User: What surface does this nanobody cover on its target, a carboxymuconolactone decarboxylase-like domain-containing protein from Mycosphaerellales?

Target: MTDRLPPVKREDLPLSEQGSFDSLADLAGNLFGPPEQSPFVYRRASDDAFVGPFPLFLAAPEAGEHSMALFGKIGAIPGLPPDAREVAILTVGAHYQAAYELYAHVNVAKKKVEMAEEIVDAIARGEKPEVMNEECDVAYEAAKYLVGTPGPLPKELWERSMKVFGKQGTVVLVHYVGAYAYTCIMLNAMDCPVPEDE

Starting nanobody: EVQLVESGGGLVQAGGSLRLSCAASGFILSIAITTWYRQAPGKEREWVAAISIDGNTYYADSVKGRFTISRDNSKNTVYLQMNSLKPEDTAVYYCNVEEGGGFFFADLYWGQGTQVTVSS

The predicted pose of the binder on its target:
């Protein structure tokens, strides 16, 4: 009753759907590497079940596979520095209060990007850190506006982003905000929990 | 252990050329995103050029048409060919590698940097 779309094991799927599981597992493996090397749990160590947004992706596998492929392509575009990237992601996660998203990206920001814990924790609480470099400040302000305020991004924020990131980095920032808003809505729709410690 | 070693920097006259190298050990560059950054004294680090896993190349506007990034998989090395150099190109150039998907997370590795100085 507490899980709207519970974790998905391959053997629990009908035979006709196991191919889609395998395709998604291949995509995830290509994007993340082995699950045991990930800074967050996306497949449980105990039974290899997909957690996080993946049960929703598997419920509509054509849309799920194309979403993962899109995310892979967005991730391949350079121009947005890793710390600014995580600032945008965490800002979106805090706006939607998406527990799994915040869990995952607090771990990425701290363990992979090695951002200062006080900066990461403030953004995850929905608070603007007192001091950030200009790139992170722009990423924070643009992401916060785009998810929280109807209407076009203000000209001043667009121009700040163009100055620090250029056109390509600004476009990448917009893609990250949109992709993680999409993911946060999906996570919240299914009330996705934070995984147990493993 | 993963290591990145930049080389090829030096002093050059304006209008000249240099080729930077980023040689990797401990992993394969053809399955990673490699980005060149630069940092001049007192300035923030800026990205310069990148080569994706698929081999697509990307350039900052300030260097487009003058710089070319390439990858030699047989030598596990990424190059930055810098032509028509300007005094504004003076900086320490850093090689950065993002291993993993990139979108959800990546392992990040940095080289030590190589100095490029362009005199007028």
């Amino acid at each position: 009753m507490t899980d709207r779309l519970p974790p998905v094991k391959r053997e629990d799927l009908p035979l006709s759907e196991q191919g889609s599981f395998d395709s998604l597992a291949d995509l995830a493996g290509n994007l993340f590497g082995p699950p045991e090397q990930s800074p967050f749990v996306y497949r449980r160590a105990s039974d290899d079940a997909f957690v996080g947004p993946f049960p929703l992706f598997l419920a509509a596998p054509e849309a799920g596979e194309h979403s993962m492929a899109l995310f892979g392509k967005i991730g391949a575009i350079p121009g947005l520095p890793p710390d600014a990237r995580e600032v945008a992601i965490l800002t979106v996660g805090a706006h939607y209060q998406a527990a799994y998203e915040l869990y995952a990206h607090v771990n990425v920001a701290k363990k992979k990007v090695e951002m200062a814990e006080e900066i990461v924790d403030a953004i995850a609480r929905g608070e603007k850190p007192e001091v950030m470099n200009e790139e992170c400040d722009v990423a924070y302000e643009a992401a916060k506006y785009l998810v929280g305020t109807p209407g076009p991004l203000p000209k001043e924020l667009w121009e700040r982003s163009m100055k620090v990131f250029g056109k390509q980095g600004t476009v990448v920032l917009v893609h990250y905000v949109g992709a993680y808003a999409y993911t946060c809505i999906m996570l919240n729709a299914m009330d996705c929990p934070v995984p147990e410690d493993e | 252990e993963v290591q990145l070693v930049e080389s090829g920097g030096g002093l050059v006259q304006a209008g000249g050329s240099l080729r930077l190298s980023c040689a990797a050990s401990g992993f394969i560059l053809s399955i990673a995103i490699t980005t060149w950054y630069r940092q001049a004294p007192g300035k923030e680090r800026e990205w310069v050029a990148a080569i994706s896993i698929d081999g697509n190349t990307y350039y900052a506007d300030s260097v487009k048409g003058r710089f070319t990034i390439s990858r030699d998989n047989s030598k596990n090395t990424v190059y930055l060919q810098m032509n028509s150099l300007k005094p504004e190109d003076t900086a320490v150039y850093y090689c950065n590698v993002e291993e993993g998907g990139g979108f959800f997370f990546a392992d990040l590795y940095w080289g030590q940097g190589t100095q490029v100085t362009v005199s007028s």

Expert: It covers a largely hydrophobic patch of helices and loops, including the target's Phe32, Phe71, Pro78 and Tyr180, bordered by Arg85 and Lys112. Most contacts come from the binder's CDR3 loop. Numbering is sequential along each chain. All structures and binding outcomes here are predictions, with no experiments behind them.

User: Does E98F make the nanobody bind better?

Expert: No, it is predicted to bind worse. Glu98 in CDR3 forms a salt bridge with the target's Arg85, which phenylalanine cannot do. The variant has no reliable pose, so that explanation is an inference.

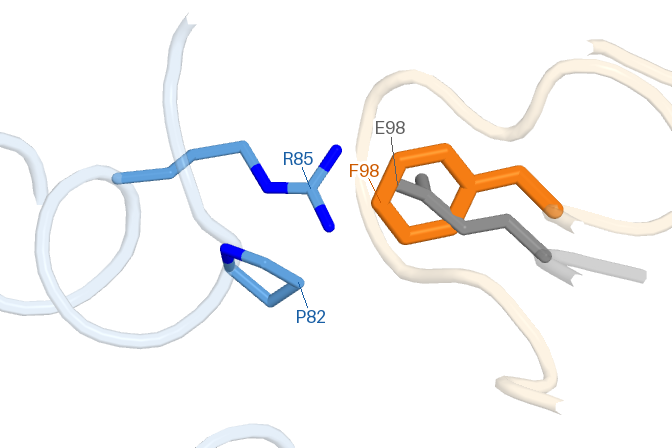
E98F near the target's Pro82 and Arg85, with the old side chain gray, the new orange and target residues blue. Dashes in these pictures mark polar contacts in a single prediction; the discussion ignores those that don't recur across predictions.

User: Tell me if F103Y compromises binding.

Expert: Yes, predicted binding is compromised. Phe103 in CDR3 nestles among the target's Phe71, Ile74, Gly75, Tyr176, Ala179 and Tyr180. The variant's placement is uncertain, but this pocket may not accommodate an added hydroxyl.

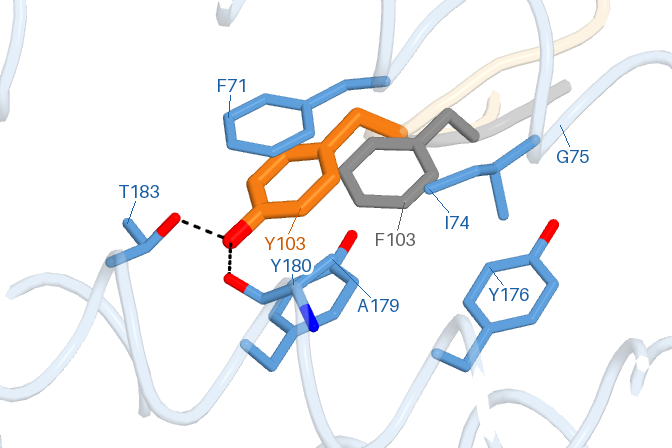
F103Y among the target's Phe71, Ile74, Tyr176 and Tyr180.

User: Is E98D/F105H/A106Y a stronger binder than the starting design?

Expert: No, it is modelled as weaker, with no dependable pose. In CDR3, it shortens the acid that reaches the target's Arg85, puts a more polar ring where Phe105 meets the target's Phe32, Phe40 and Val108, and enlarges Ala106. Any of these could be responsible.

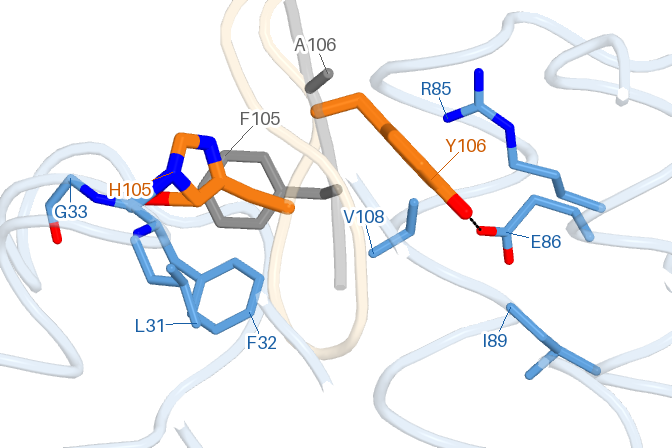
F105H and A106Y near the target's Phe32, Arg85 and Val108.

User: Does L108S enhance affinity?

Expert: No, predicted affinity is comparable. Leu108 in CDR3 rests on the target's Pro82, while serine makes no lasting contact. The binder's Trp47 gains the target's Pro78. The leucine seems dispensable, but the starting design stays.

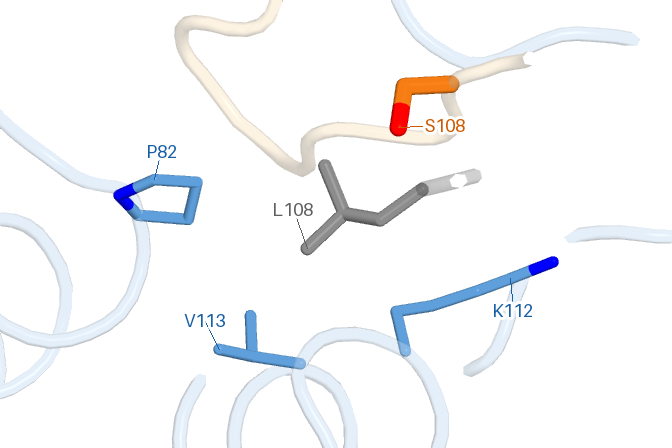
L108S near the target's Pro82, Lys112 and Val113.

User: Does D107S improve binding?

Expert: No, computed binding drops. Asp107 in CDR3 pairs with the target's Lys112. Serine is uncharged and perhaps too short to reach it, though the variant's pose is unresolved.

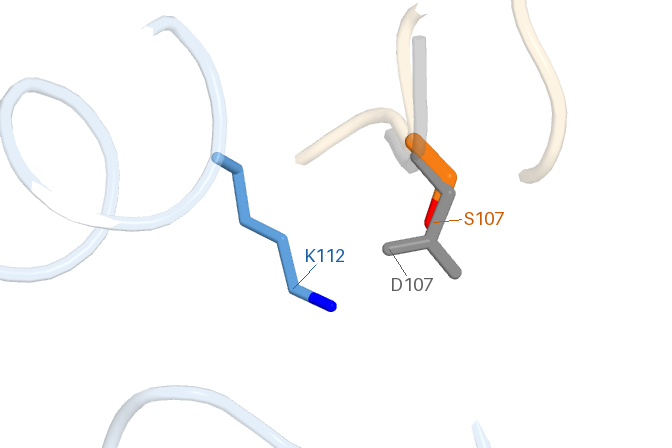
D107S beside the target's Lys112.

User: Tell me if D107Y hurts binding.

Expert: Yes, it is expected to, and the pose is again uncertain. Tyrosine cannot form the salt bridge either, and its bulky ring may hold the hydroxyl poorly for the target's Lys112.

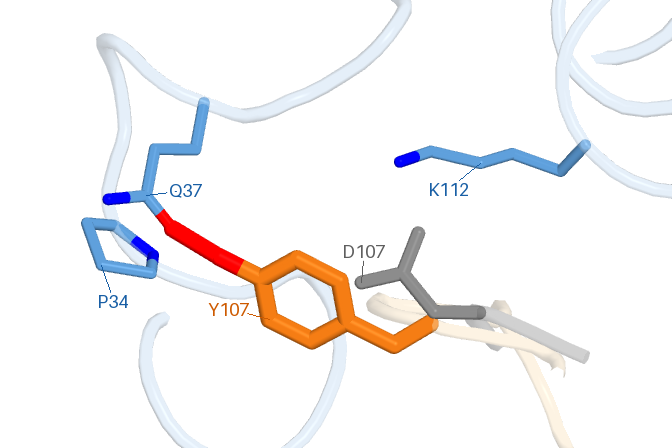
D107Y near the target's Pro34, Gln37 and Lys112.

User: Is D54S/F104A/F105Y a stronger binder?

Expert: No, it is predicted to be weaker and cannot be placed reliably. It removes the CDR2 acid paired with the target's Lys73, strips the CDR3 ring lying against the target's Phe32, Met68, Phe71 and Tyr180, and adds a hydroxyl to the next ring. Their effects cannot be separated.

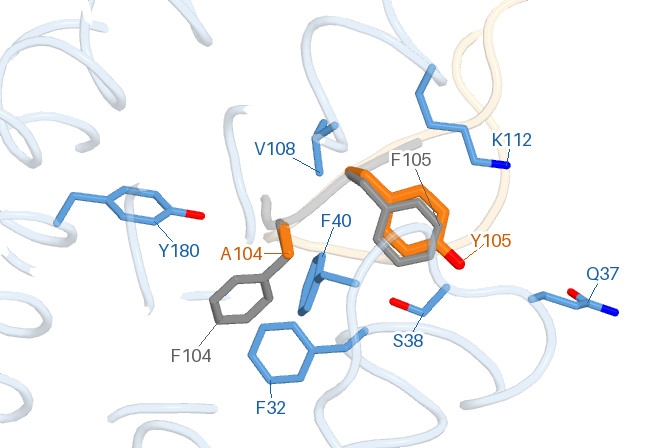
F104A and F105Y near the target's Phe32, Phe40 and Tyr180.

User: Does A106D enhance affinity?

Expert: No, modelled affinity is diminished. Ala106 in CDR3 only grazes the target's Lys112. With no trustworthy pose for the variant, the contacts don't explain the loss.

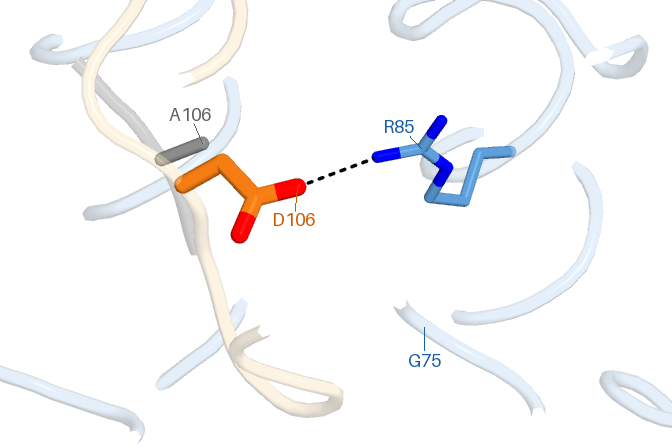
A106D near the target's Gly75 and Arg85.

User: Does I31E make it bind better?

Expert: Yes, predicted binding goes up, making this the best design so far. Neither side chain at this CDR1 position contacts the target steadily. The binder's framework Arg45 gains salt bridges to the target's Asp83 and Glu135, so any benefit appears indirect.

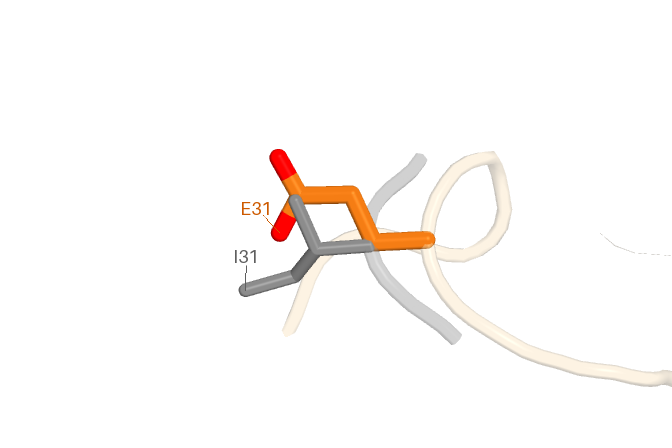
I31E, with no target residue close enough to draw.

User: Tell me if G101V/F104M compromises binding.

Expert: Yes, computed binding suffers. In CDR3, Gly101 skims the target's Gly72, Gly75 and Ala76, whereas valine brushes Asn30 and Leu31. Met104 trades the target's Met68 and Phe71 for Phe40 and His105, and the binder's Arg45 loses both bridges. Losing the ring may matter, but neither substitution is isolated.

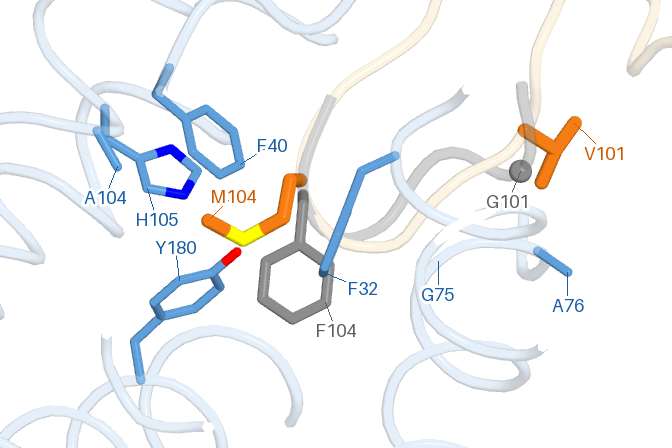
G101V and F104M near the target's Phe32, Phe40, Gly75 and His105.

User: Is G101S stronger than the best design so far?

Expert: Yes, it is predicted to be stronger and is kept. Unlike glycine, Ser101 sits against the target's Leu31, forming a backbone-to-backbone hydrogen bond with it. The binder's Phe103 also gains a backbone hydrogen bond to the target's Tyr176. A small polar residue may help settle the loop.

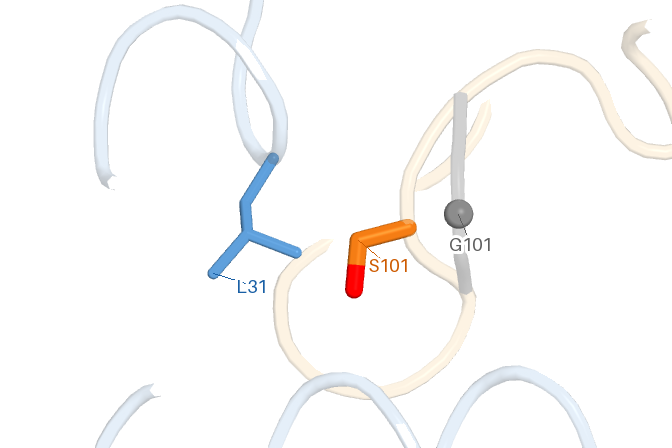
G101S beside the target's Leu31.

User: Does Y58V enhance affinity?

Expert: Yes, modelled affinity is enhanced, and Val58 carries forward. Both side chains at this CDR2 position touch the target's Pro78 and Gln168, so the contacts don't explain the gain.

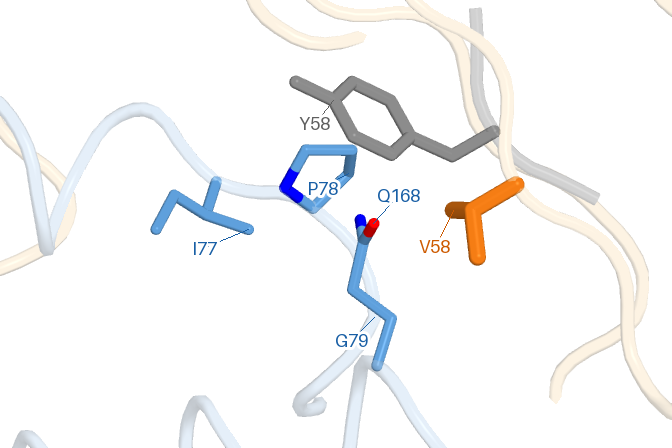
Y58V near the target's Pro78 and Gln168.

User: Does D107N improve binding?

Expert: No, predicted binding stays about the same, so Asp107 remains. Asparagine replaces the salt bridge to the target's Lys112 with a hydrogen bond. Given the serine and tyrosine results, a polar group with the right reach may matter more than charge.

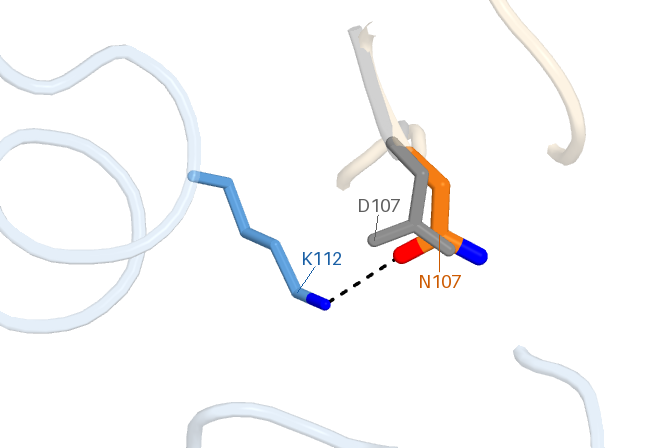
D107N beside the target's Lys112.

User: Tell me if E98D/F104Y/F105G compromises binding.

Expert: Yes, predicted binding falls sharply, with no convincing pose. Glycine removes the ring that spans the target's Phe32, Ser38, Pro39, Phe40, Val108 and Lys112. That is plausibly costly, but the shorter acid at binder position 98 and the hydroxyl at 104 could contribute.

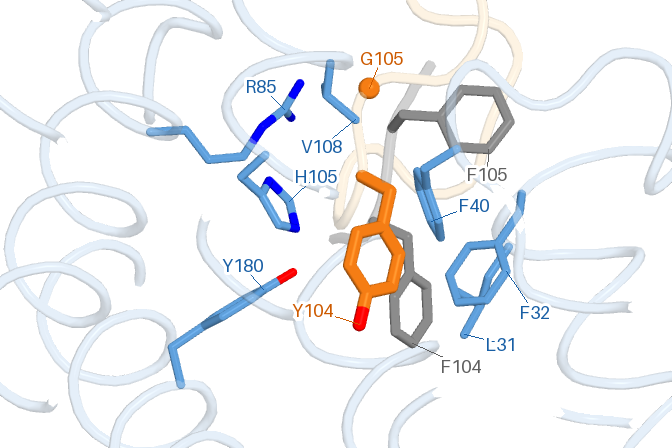
F104Y and F105G near the target's Phe32, Phe40 and Val108.

User: Is S52D a stronger binder?

Expert: No, it is computed to be equivalent and is not kept. Serine and aspartate at this CDR2 position both lie against the target's Pro78, which offers the charge no partner.

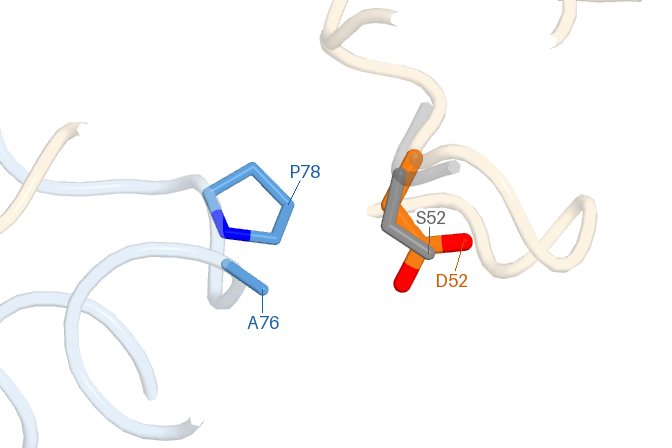
S52D near the target's Ala76 and Pro78.

User: Does I53S/F104W enhance affinity?

Expert: Yes, expected affinity is enhanced, and both are kept. CDR2 position 53 has no stable contact either way. Trp104 retains the target's Phe32, Met68 and Phe71 and exchanges Leu31 for Tyr180. The binder's Trp47 moves from the target's Gly79 to Pro81 and Phe165, and hydrogen-bonds to Val164's backbone. The larger ring may fill the hydrophobic patch better, though the credit cannot be divided.

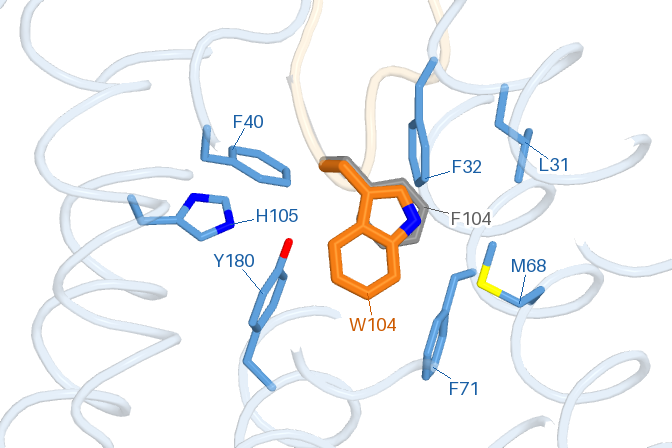
F104W among the target's Phe32, Met68, Phe71 and Tyr180.

User: Does F103Y make this design bind better?

Expert: No, it is predicted to bind far worse. Tyr103 stays in the pocket but loses the target's Ile74. The binder's Trp104 loses the target's Met68, and Trp47 slips from Val164 and Phe165 back to Gly79. The hydroxyl may disturb how the whole nanobody sits.

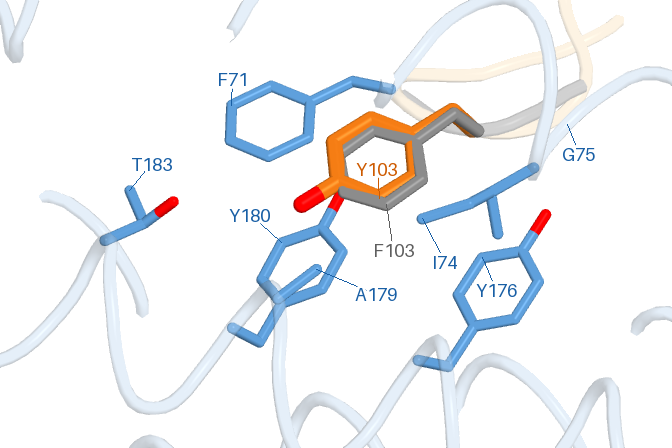
F103Y near the target's Ile74, Tyr176, Ala179 and Tyr180.

User: Tell me if L29F/A32S/G102Q compromises binding.

Expert: It doesn't; predicted binding strengthens, and all three are kept. Both CDR1 positions lack steady target contacts before and after. In CDR3, Gln102 preserves glycine's backbone hydrogen bonds to the target's Arg85 and Tyr176 and adds contact with Gly75. That may help, but it is not tested alone.

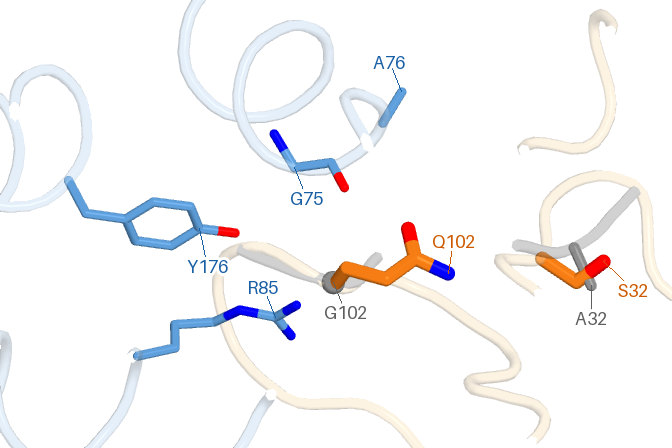
G102Q and A32S, with the target's Gly75, Ala76, Arg85 and Tyr176.

User: Which design is best overall?

Expert: The one carrying L29F/I31E/A32S/I53S/Y58V/G101S/G102Q/F104W. It is predicted to bind far better than the start, with a confidently modelled interface.

Final nanobody: EVQLVESGGGLVQAGGSLRLSCAASGFIFSESITTWYRQAPGKEREWVAAISSDGNTVYADSVKGRFTISRDNSKNTVYLQMNSLKPEDTAVYYCNVEEGSQFWFADLYWGQGTQVTVSS

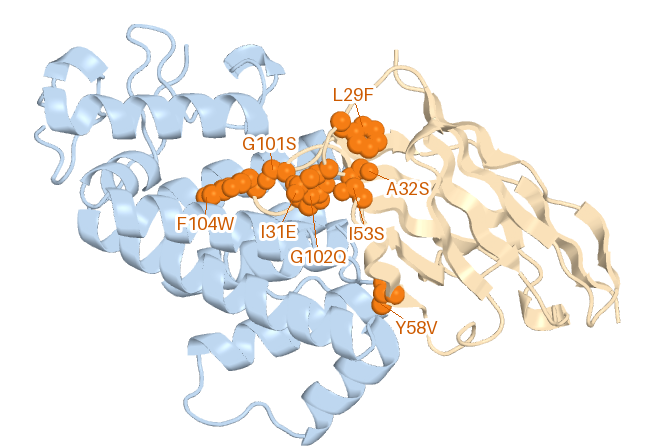
The final complex, with the target pale blue, the binder pale orange and changed side chains as orange spheres.

User: What does this target want from a binder?

Expert: The predictions favor three aromatic CDR3 residues on its hydrophobic patch: Phe103 in the pocket between the target's Phe71 and Tyr180, a large ring such as Trp104 against Phe32 and Met68, and Phe105 against Phe40 and Val108. The evidence for the last two comes only from combined substitutions.

At the rim, they favor Glu98 facing the target's Arg85, aspartate or asparagine at 107 facing Lys112, serine at 101 beside Leu31, and valine at 58 beside Pro78. Glu31 also helps, apparently indirectly, while binder positions 52 and 108 tolerate the changes tried.

They disfavor tyrosine at 103 most clearly, along with phenylalanine at 98, aspartate at 106, serine or tyrosine at 107, and combinations that remove the ring at 104 or 105.